Designing a nanobody against translation initiation factor 5A

The target is translation initiation factor 5A from the TACK group of archaea: MSKPVDLGSVKEGSYIIIDDEPCRVVNREHFKPGKHGAAKIRLVAISIFTGSKKSIVAGVDSRVEVPMIDKRSGQIISTTQASVQVMDLQTFVVFETPTPPESEVGGPLSPGAEVEYWSVMGRNKIMRIKGGT

The starting nanobody, numbered sequentially rather than by an antibody scheme: QVQLVETGGGLVQAGGSLRLSCAASGNISNIVYRGWYRQAPGKQRELVAAILLGGRLRYADSVQGRFTISRDNAKNAVYLQMNSLTPEDTAVYFCNAILLGAKHPLLVETYWGQGTQVTVSS

Predicted complex (target, then binder):
Amino acid sequence: MSKPVDLGSVKEGSYIIIDDEPCRVVNREHFKPGKHGAAKIRLVAISIFTGSKKSIVAGVDSRVEVPMIDKRSGQIISTTQASVQVMDLQTFVVFETPTPPESEVGGPLSPGAEVEYWSVMGRNKIMRIKGGT
Amino acid sequence: QVQLVETGGGLVQAGGSLRLSCAASGNISNIVYRGWYRQAPGKQRELVAAILLGGRLRYADSVQGRFTISRDNAKNAVYLQMNSLTPEDTAVYFCNAILLGAKHPLLVETYWGQGTQVTVSS
């Protein structure tokens, strides 16, 4: 899901959809093209899922889409070298995702561990291990 | 293949108690979730209680303090003790189990029982 906002309201560290991809804003700047151009924003963002850099240049009043980010808890139920399976702790639906690097989530994933994951536009990403000492 | 069979449903007066049982047969060594759900006429199926991996328990708010889920691994059974029943607890109760495949840990299998009717009269 997503909702429209003015580009001028999208801040660094917040989220935006560029080319149907949910991204975290890492840089933005105002500028004025030429002597008589209206003020614009140049915004650079990193895809939540792929890590690809995306950018947009548009007027401050331009309408853009921001993603609805559903921050959920899950339990790791299975791990392999290549993938993990996570059970959502409210719905108990199981999904599979590639095994994240330990540095991205704060350590090794093991069955029984609780994680925070994000559900964004029908896609899931493990963000961190919850409840460590 | 796994089969789940619920027993213990029936008719009970408000304030009474029932104990449901869910027996599992077949290969159950890789169970990661056992749950009880219910569906009343005209309503969506809802979670009642569950046992998660590592033995963590979950209960719906509407049954917390009245219902207790438990298991007996030697009998391959899960139980739902239902106390202080009210007419709003009337529903078909289903058990389920979620398993990991024995040869392929990416395979997730969900099994449901056929359900048992619980009717609470006032």
């Amino acid at each position: 899901m997503s909702k429209p906002v003015d580009l001028g309201s999208v801040k660094e560290g917040s989220y935006i959809i560029i080319d149907d991809e949910p991204c975290r804003v890492v840089n933005r700047e105002h500028f004025k093209p030429g002597k008589h151009g209206a003020a614009k924003i140049r915004l650079v963002a990193i895809s939540i899922f792929t890590g690809s850099k995306k950018s947009i240049v548009a007027g401050v009043d331009s309408r853009v889409e921001v993603p609805m980010i559903d921050k959920r808890s899950g339990q790791i139920i299975s791990t392999t070298q290549a993938s993990v399976q996570v059970m959502d702790l409210q719905t108990f639906v199981v999904f599979e995702t590639p095994t994240p690097p330990e540095s991205e989530v704060g350590g090794p994933l093991s069955p029984g561990a609780e994680v925070e994951y994000w559900s964004v536009m029908g896609r899931n990403k493990i963000m961190r291990i919850k409840g460590g000492t | 293949q796994v089969q789940l069979v619920e027993t213990g449903g029936g008719l009970v007066q408000a304030g009474g108690s029932l104990r449901l049982s869910c027996a599992a047969s077949g290969n159950i060594s890789n169970i990661v979730y056992r749950g009880w759900y219910r569906q009343a006429p005209g309503k969506q199926r809802e979670l009642v209680a569950a046992i998660l991996l590592g033995g963590r328990l979950r209960y719906a708010d509407s049954v917390q303090g009245r219902f207790t889920i438990s298991r007996d691994n030697a009998k391959n059974a899960v139980y739902l003790q239902m106390n202080s029943l009210t007419p709003e607890d009337t529903a078909v109760y289903f058990c389920n189990a979620i398993l990991l495949g024995a040869k392929h840990p990416l395979l997730v299998e969900t099994y449901w029982g056929q359900g048992t009717q619980v009717t609470v009269s006032s």

All structures and binding outcomes here are computed, not measured.

Variant 1. Two mutations fall in the binder's CDR3: alanine 102 to serine and leucine 106 to phenylalanine. Computationally, this binder compares favorably with the starting design, and it becomes the reference for subsequent mutation and comparison. Position 102 makes no lasting contact in either form. Phe106 keeps the backbone hydrogen bond to target Gln85, but lies against target Ser78 and Thr80 where leucine met Glu96. The broader ring plausibly covers this surface better, although the two mutations are not tested separately.

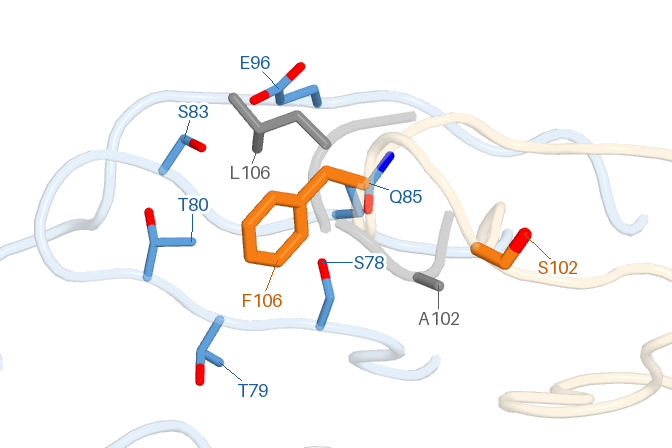
Leucine 106 to phenylalanine and alanine 102 to serine, with old side chains in gray, new ones in orange, and target residues including Ser78, Thr80, Gln85 and Glu96 in blue. Here and below, any dashes link polar atoms that lie close in one sampled model; some don't hold up in repeat predictions, and the text doesn't count them.

Variant 2. Should tyrosine 33 to arginine, leucine 53 to proline, leucine 100 to methionine and phenylalanine 106 to methionine be adopted, the target is expected to be held far more weakly. No reliable pose emerges. In the reference, Tyr33 covers target Met87 and Phe92, both leucines touch target Ile77, and Leu53 forms a backbone hydrogen bond to target Gln75. Arginine brings charge to a nonpolar patch and proline constrains the backbone, but the loss cannot be assigned to one mutation.

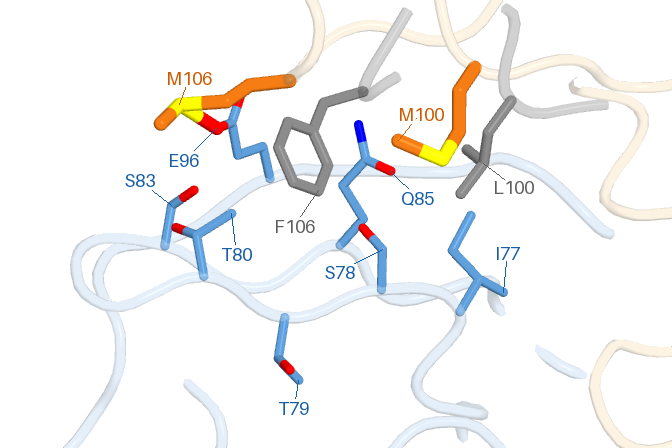
Phenylalanine 106 to methionine and leucine 100 to methionine, near target Ile77, Ser78, Thr80 and Gln85.

Variant 3. For leucine 53 to valine alone, in CDR2, predicted affinity is sharply down. Again the binder cannot be placed with confidence. Besides bonding to target Gln75, Leu53 rests against target Ile77 and Pro111. Valine is also nonpolar, but it is shorter and branches nearer the backbone, which suggests that this site depends on leucine's particular shape.

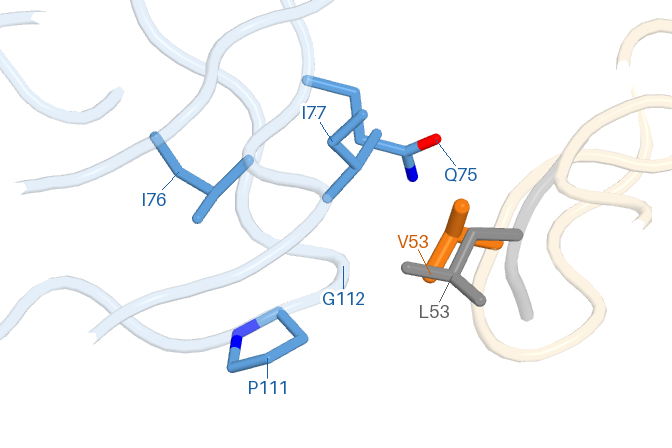
Leucine 53 to valine, near target Gln75, Ile77 and Pro111.

Variant 4. The binder carrying tyrosine 33 to phenylalanine, in CDR1, is computed to bind better than the reference and replaces it. The ring still lies against target Met87 and Phe92, and binder Val32 and Ile98 now reach Met87 too. Only a hydroxyl group has been removed, so a wholly nonpolar ring probably lets this hydrophobic cluster close more snugly.

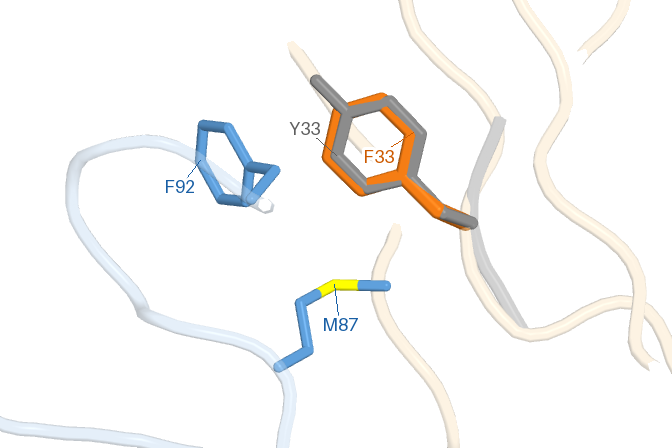
Tyrosine 33 to phenylalanine, beside target Met87 and Phe92.

Variant 5. If leucine 52 to alanine and leucine 53 to phenylalanine are adopted, the predicted hold on the target becomes much weaker. Ala52 only grazes target Phe92, against which leucine was seated. Phe53 touches target Gln75, Ile77, Pro111 and Gly112, but the backbone hydrogen bond to Gln75 is gone. Binder Arg58 gains target Phe92, while binder Val32 loses target Ile77 and Met87. A gap at position 52, excess bulk at 53, or both could be responsible.

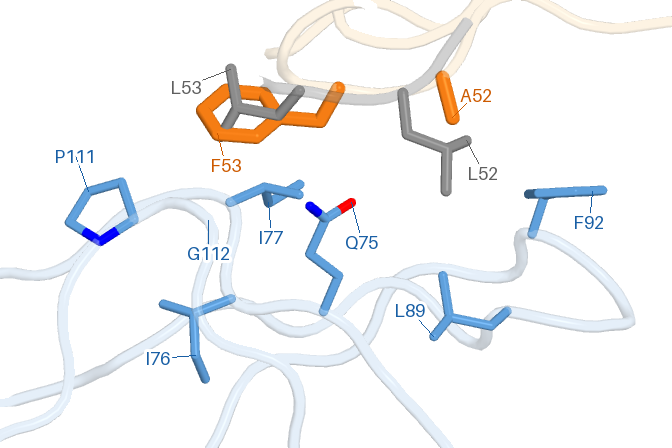
Leucine 53 to phenylalanine and leucine 52 to alanine, near target Gln75, Ile77, Phe92 and Pro111.

Variant 6. With lysine 103 to valine and histidine 104 to isoleucine, both in CDR3, predicted affinity is about level, and the reference stays. Position 103 has no steady partner before or after. His104 touches target Thr80 and isoleucine gives that up, so this contact appears to contribute little.

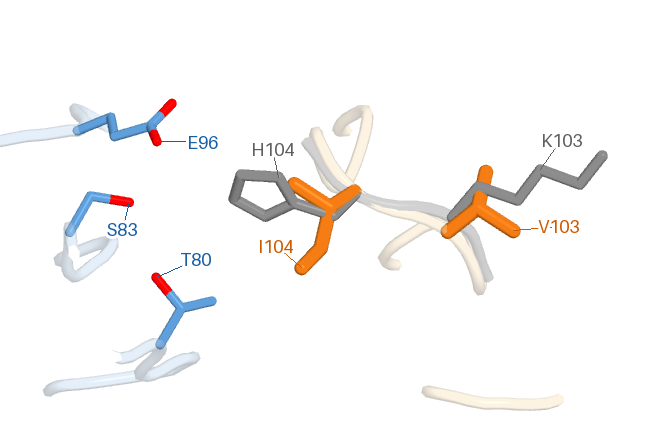
Histidine 104 to isoleucine and lysine 103 to valine, near target Thr80, Ser83 and Glu96.

Variant 7. Computationally, the binder carrying phenylalanine 33 to serine compares very unfavorably with the reference. Serine loses target Met87 and scarcely reaches Phe92, and binder Ile98 also leaves Met87. New contacts from binder Ala50, Leu53 and Arg58 to target Phe92, Gly112 and Leu89, respectively, do not compensate. A small polar side chain presumably leaves the hydrophobic patch poorly covered.

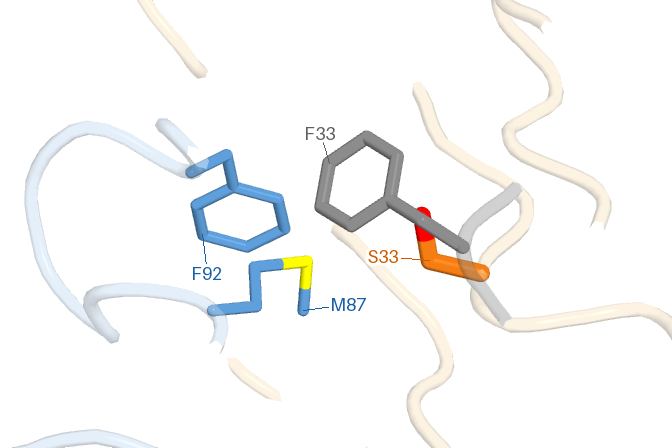
Phenylalanine 33 to serine, beside target Met87 and Phe92.

Variant 8. Should arginine 58 to lysine in CDR2 and leucine 100 to tyrosine in CDR3 be adopted, binding is predicted to weaken greatly. Arg58 only brushes target Leu89, whereas Lys58 hydrogen-bonds to its backbone and leans on target Phe92. Tyr100 retains leucine's contact with target Ile77 and adds a hydrogen bond to its backbone. However, binder Val32 and Ile98 both part from target Met87. The added hydrogen bonds may be worth less than the disturbed packing.

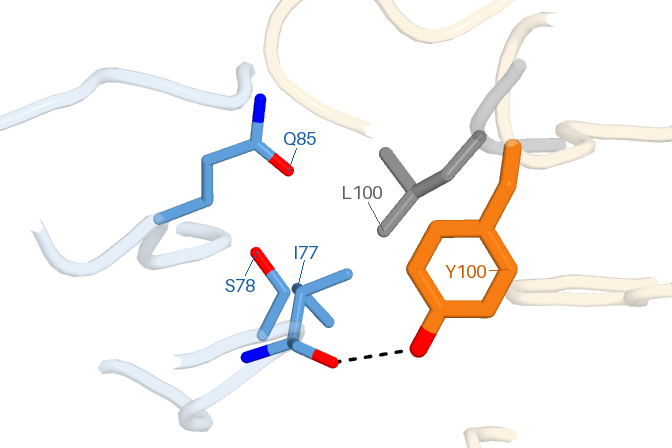
Leucine 100 to tyrosine, near target Ile77, Ser78 and Gln85.

Variant 9. For isoleucine 98 to arginine with valine 108 to isoleucine, both in CDR3, modelled affinity drops steeply. Arg98 exchanges packing against target Met87 for a hydrogen bond to the backbone of target Phe92. Ile108 keeps target Val94 and adds Ile77, while binder Leu100 moves from target Ile77 to Ser78 and binder Val32 loses Met87. A charge beside the hydrophobic cluster is a likely cost, though crowding from position 108 cannot be excluded.

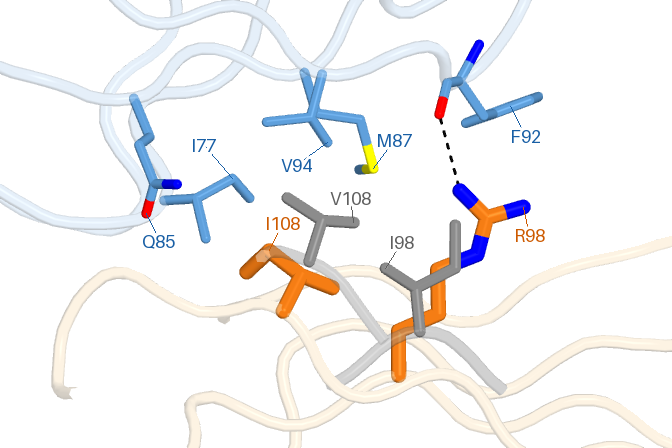
Valine 108 to isoleucine and isoleucine 98 to arginine, near target Ile77, Met87, Phe92 and Val94.

Variant 10. The binder carrying only arginine 58 to lysine is computed to bind comparably to the reference, which is retained. Lysine again bonds to the backbone of target Leu89 and touches Phe92, without evident benefit. Since this mutation is roughly neutral alone, the loss in variant 8 points to Tyr100, perhaps because its ring is too bulky there.

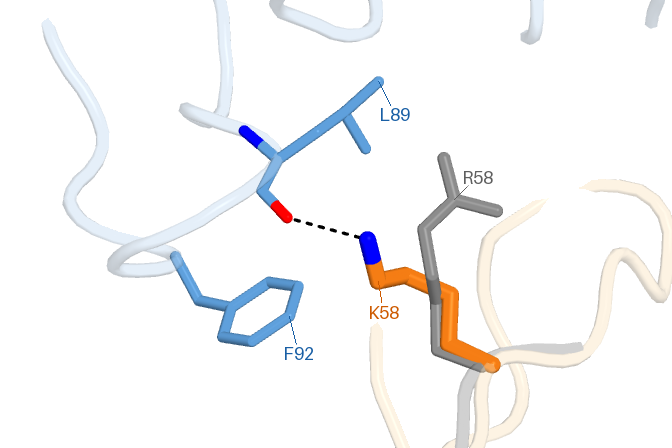
Arginine 58 to lysine, beside target Leu89 and Phe92.

Variant 11. If arginine 58 to lysine is joined by leucine 100 to phenylalanine, histidine 104 to isoleucine and glutamate 109 to aspartate, the target is expected to be held much more loosely. Lys58 repeats its contacts, Ile104 again loses target Thr80, and position 109 has no steady partner. Phe100 touches target Ile77 and Ser78, but binder Val32 and Ile98 lose target Met87, and binder Phe106 loses its backbone bond to target Gln85. The resemblance to variant 8 suggests that a ring at position 100 unsettles its neighbors, although that mutation is not isolated here.

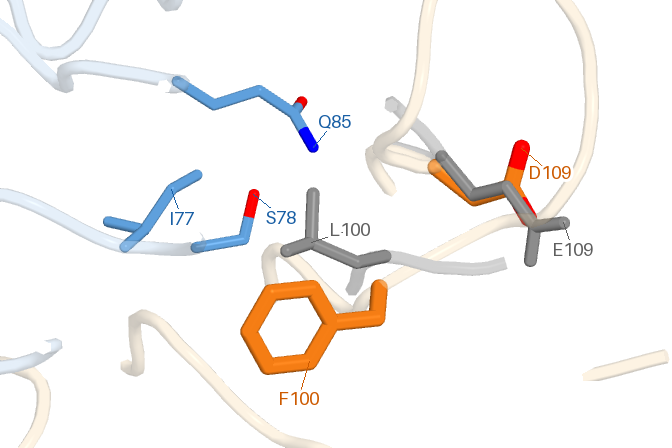
Leucine 100 to phenylalanine and glutamate 109 to aspartate, with target Ile77, Ser78 and Gln85.

Variant 12. With valine 32 to threonine and phenylalanine 106 to isoleucine, predicted affinity is far lower. Thr32 loses valine's contacts with target Ile77 and Met87, while Ile106 moves from target Ser78 to Ile77 and keeps the bond to Gln85. The whole pose shifts: binder Phe33 and Tyr37 reach target Leu89, and Tyr37 meets target Phe92 as binder Leu47 and Leu52 leave it. Threonine resembles valine in shape, so its hydroxyl may be unwelcome on this nonpolar surface, but removing the ring at 106 could also matter.

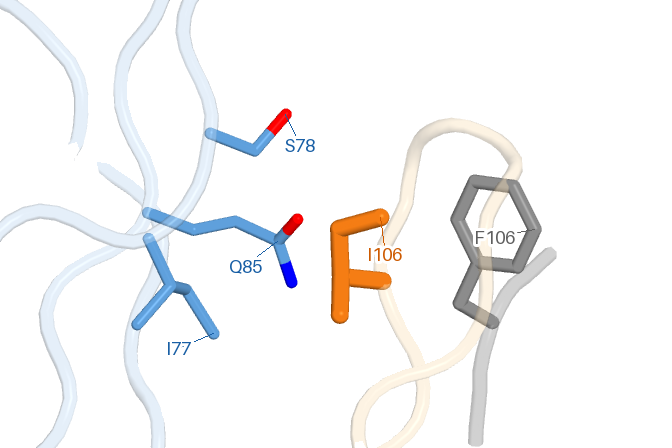
Phenylalanine 106 to isoleucine, with the old binder laid onto the new pose, near target Ile77, Ser78 and Gln85.

Variant 13. Computationally, the binder carrying lysine 103 to valine alone binds about as well as the reference, and the mutation is not kept. Neither side chain engages the target steadily, which probably explains why removing the charge matters so little.

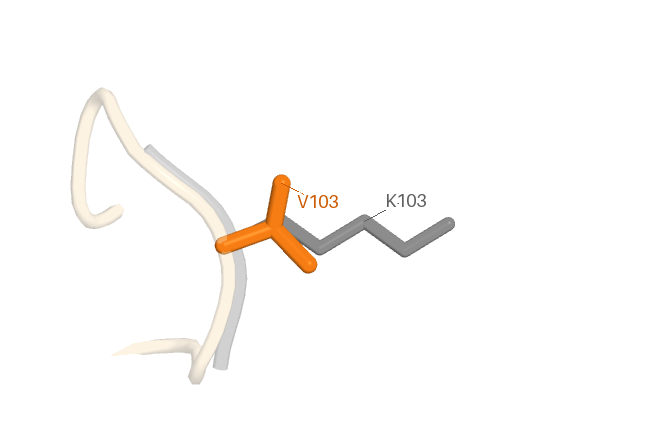
Lysine 103 to valine, with no target residue close enough to be drawn.

Variant 14. Should leucine 52 to isoleucine and isoleucine 98 to glutamate be adopted, the modelled grip on the target is far weaker. There is no dependable pose from which to read new contacts. In the reference, Leu52 meets target Phe92 and Ile98 meets target Met87. Both charges tried at position 98 accompany large losses, consistent with a need for a nonpolar residue, though each comes with a second mutation.

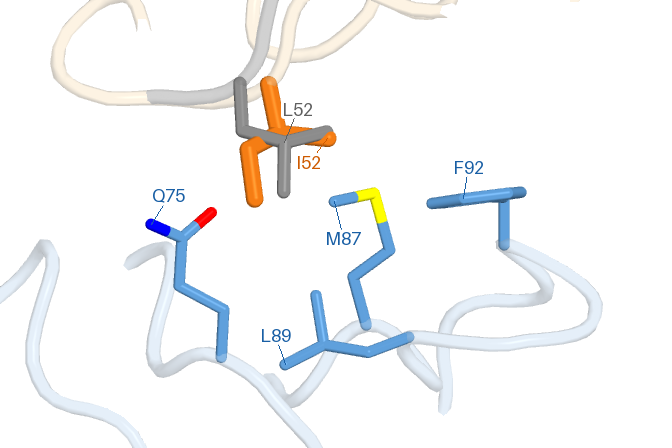
Leucine 52 to isoleucine, near target Gln75, Met87, Leu89 and Phe92.

Variant 15. For valine 32 to leucine, predicted affinity is strongly down. Leu32 keeps target Ile77 and gains a backbone hydrogen bond to Gln75, but loses Met87, and binder Leu100 comes away from Ile77. These exchanges alone do not explain so large a loss. The position may prefer a nonpolar side chain that branches next to the backbone, as valine does and leucine does not.

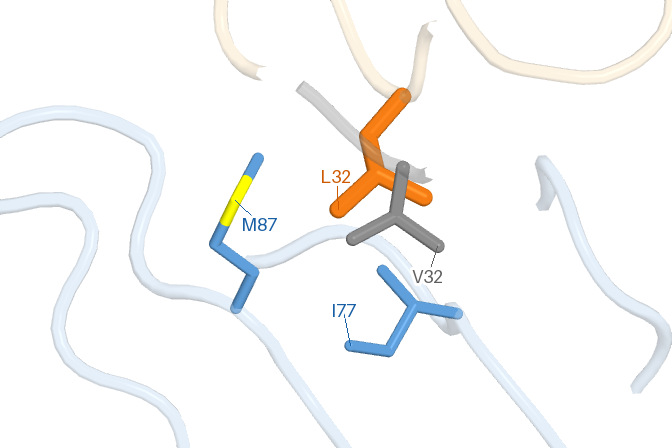
Valine 32 to leucine, beside target Ile77 and Met87.

Variant 16. The binder carrying asparagine 30 to glycine, valine 32 to isoleucine, glycine 101 to arginine and lysine 103 to valine is computed to bind better, and becomes the reference. Positions 30 and 101 still make no stable contact. Ile32 touches target Ile77 but not Met87, and Val103 now reaches target Gln85. Elsewhere, binder Leu52 moves from target Phe92 to Met87, binder Leu100 moves from target Ile77 to Gln85, binder Phe106 gains target Val94, and binder Ile98 leaves Met87. Isoleucine preserves valine's branching, which may be why it is tolerated. The gain belongs to the combination, particularly as Val103 is neutral alone.

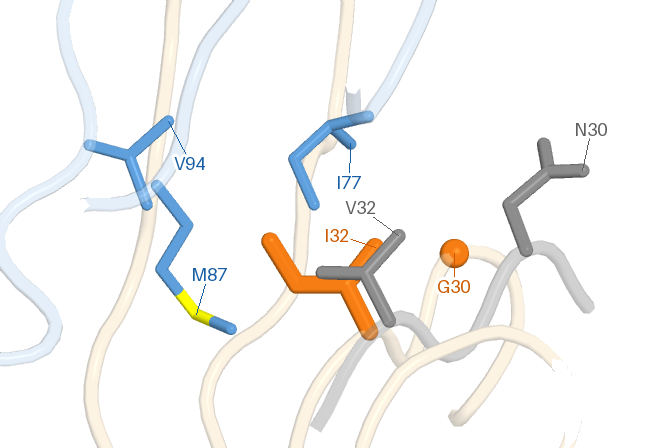
Valine 32 to isoleucine and asparagine 30 to glycine, with target Ile77, Met87 and Val94.

Variant 17. If phenylalanine 33 to histidine is adopted, the target is predicted to be held more weakly, so the reference stands. Histidine still contacts target Met87 and Phe92, but binder Leu52 returns from Met87 to Phe92, and binder Leu100 loses target Gln85. Together with tyrosine and serine, this suggests that position 33 needs a ring and does best with a nonpolar one.

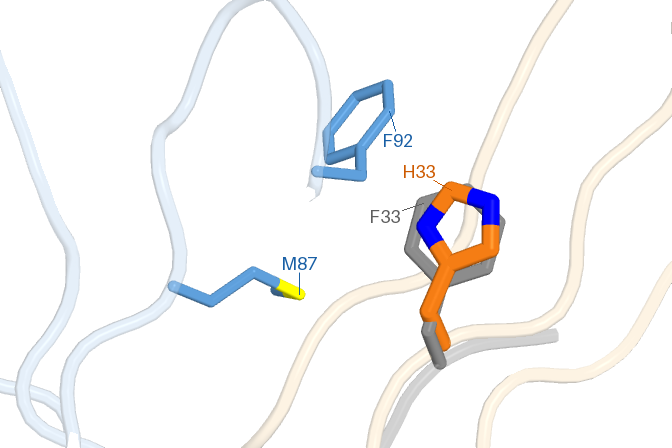
Phenylalanine 33 to histidine, beside target Met87 and Phe92.

The best design overall is variant 16: QVQLVETGGGLVQAGGSLRLSCAASGNISGIIFRGWYRQAPGKQRELVAAILLGGRLRYADSVQGRFTISRDNAKNAVYLQMNSLTPEDTAVYFCNAILLRSVHPFLVETYWGQGTQVTVSS

It carries Ser102 and Phe106 from variant 1, Phe33 from variant 4, and Gly30, Ile32, Arg101 and Val103 from variant 16. It is predicted to bind far better than the starting nanobody, and its interface is modelled with confidence.

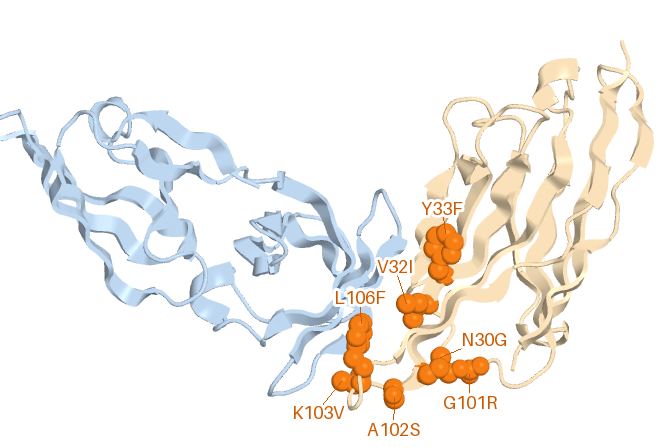
The final complex, with the target in pale blue, the binder in pale orange, and side chains that differ from the start as orange spheres.

The predictions favor closely fitted nonpolar side chains over the target's strand residues Ile77, Met87, Phe92 and Val94. Phenylalanine is the best residue tried at binder position 33, covering target Met87 and Phe92 alongside binder Leu52 and framework Leu47. Target Ile77 is best served by valine or isoleucine at binder position 32 and by leucine at 53, whose backbone also bonds to target Gln75. In CDR3, Leu100 and Val103 meet target Gln85, Val108 meets target Val94, and the ring of Phe106 spans target Gln85, Val94, Phe95 and Glu96. Binder Arg56, never varied, forms a salt bridge with target Glu114 and bonds to the backbone of target Thr133, while either arginine or lysine at 58 can bond to the backbone of target Leu89.

The predictions disfavor small or polar residues at binder position 33, valine at 53 and leucine at 32. Less directly, through combined mutations, they argue against aromatic rings at 100, charge at 98, threonine at 32, and proline or phenylalanine at 53. They do not reward an extra hydrogen bond that comes at the expense of the hydrophobic fit.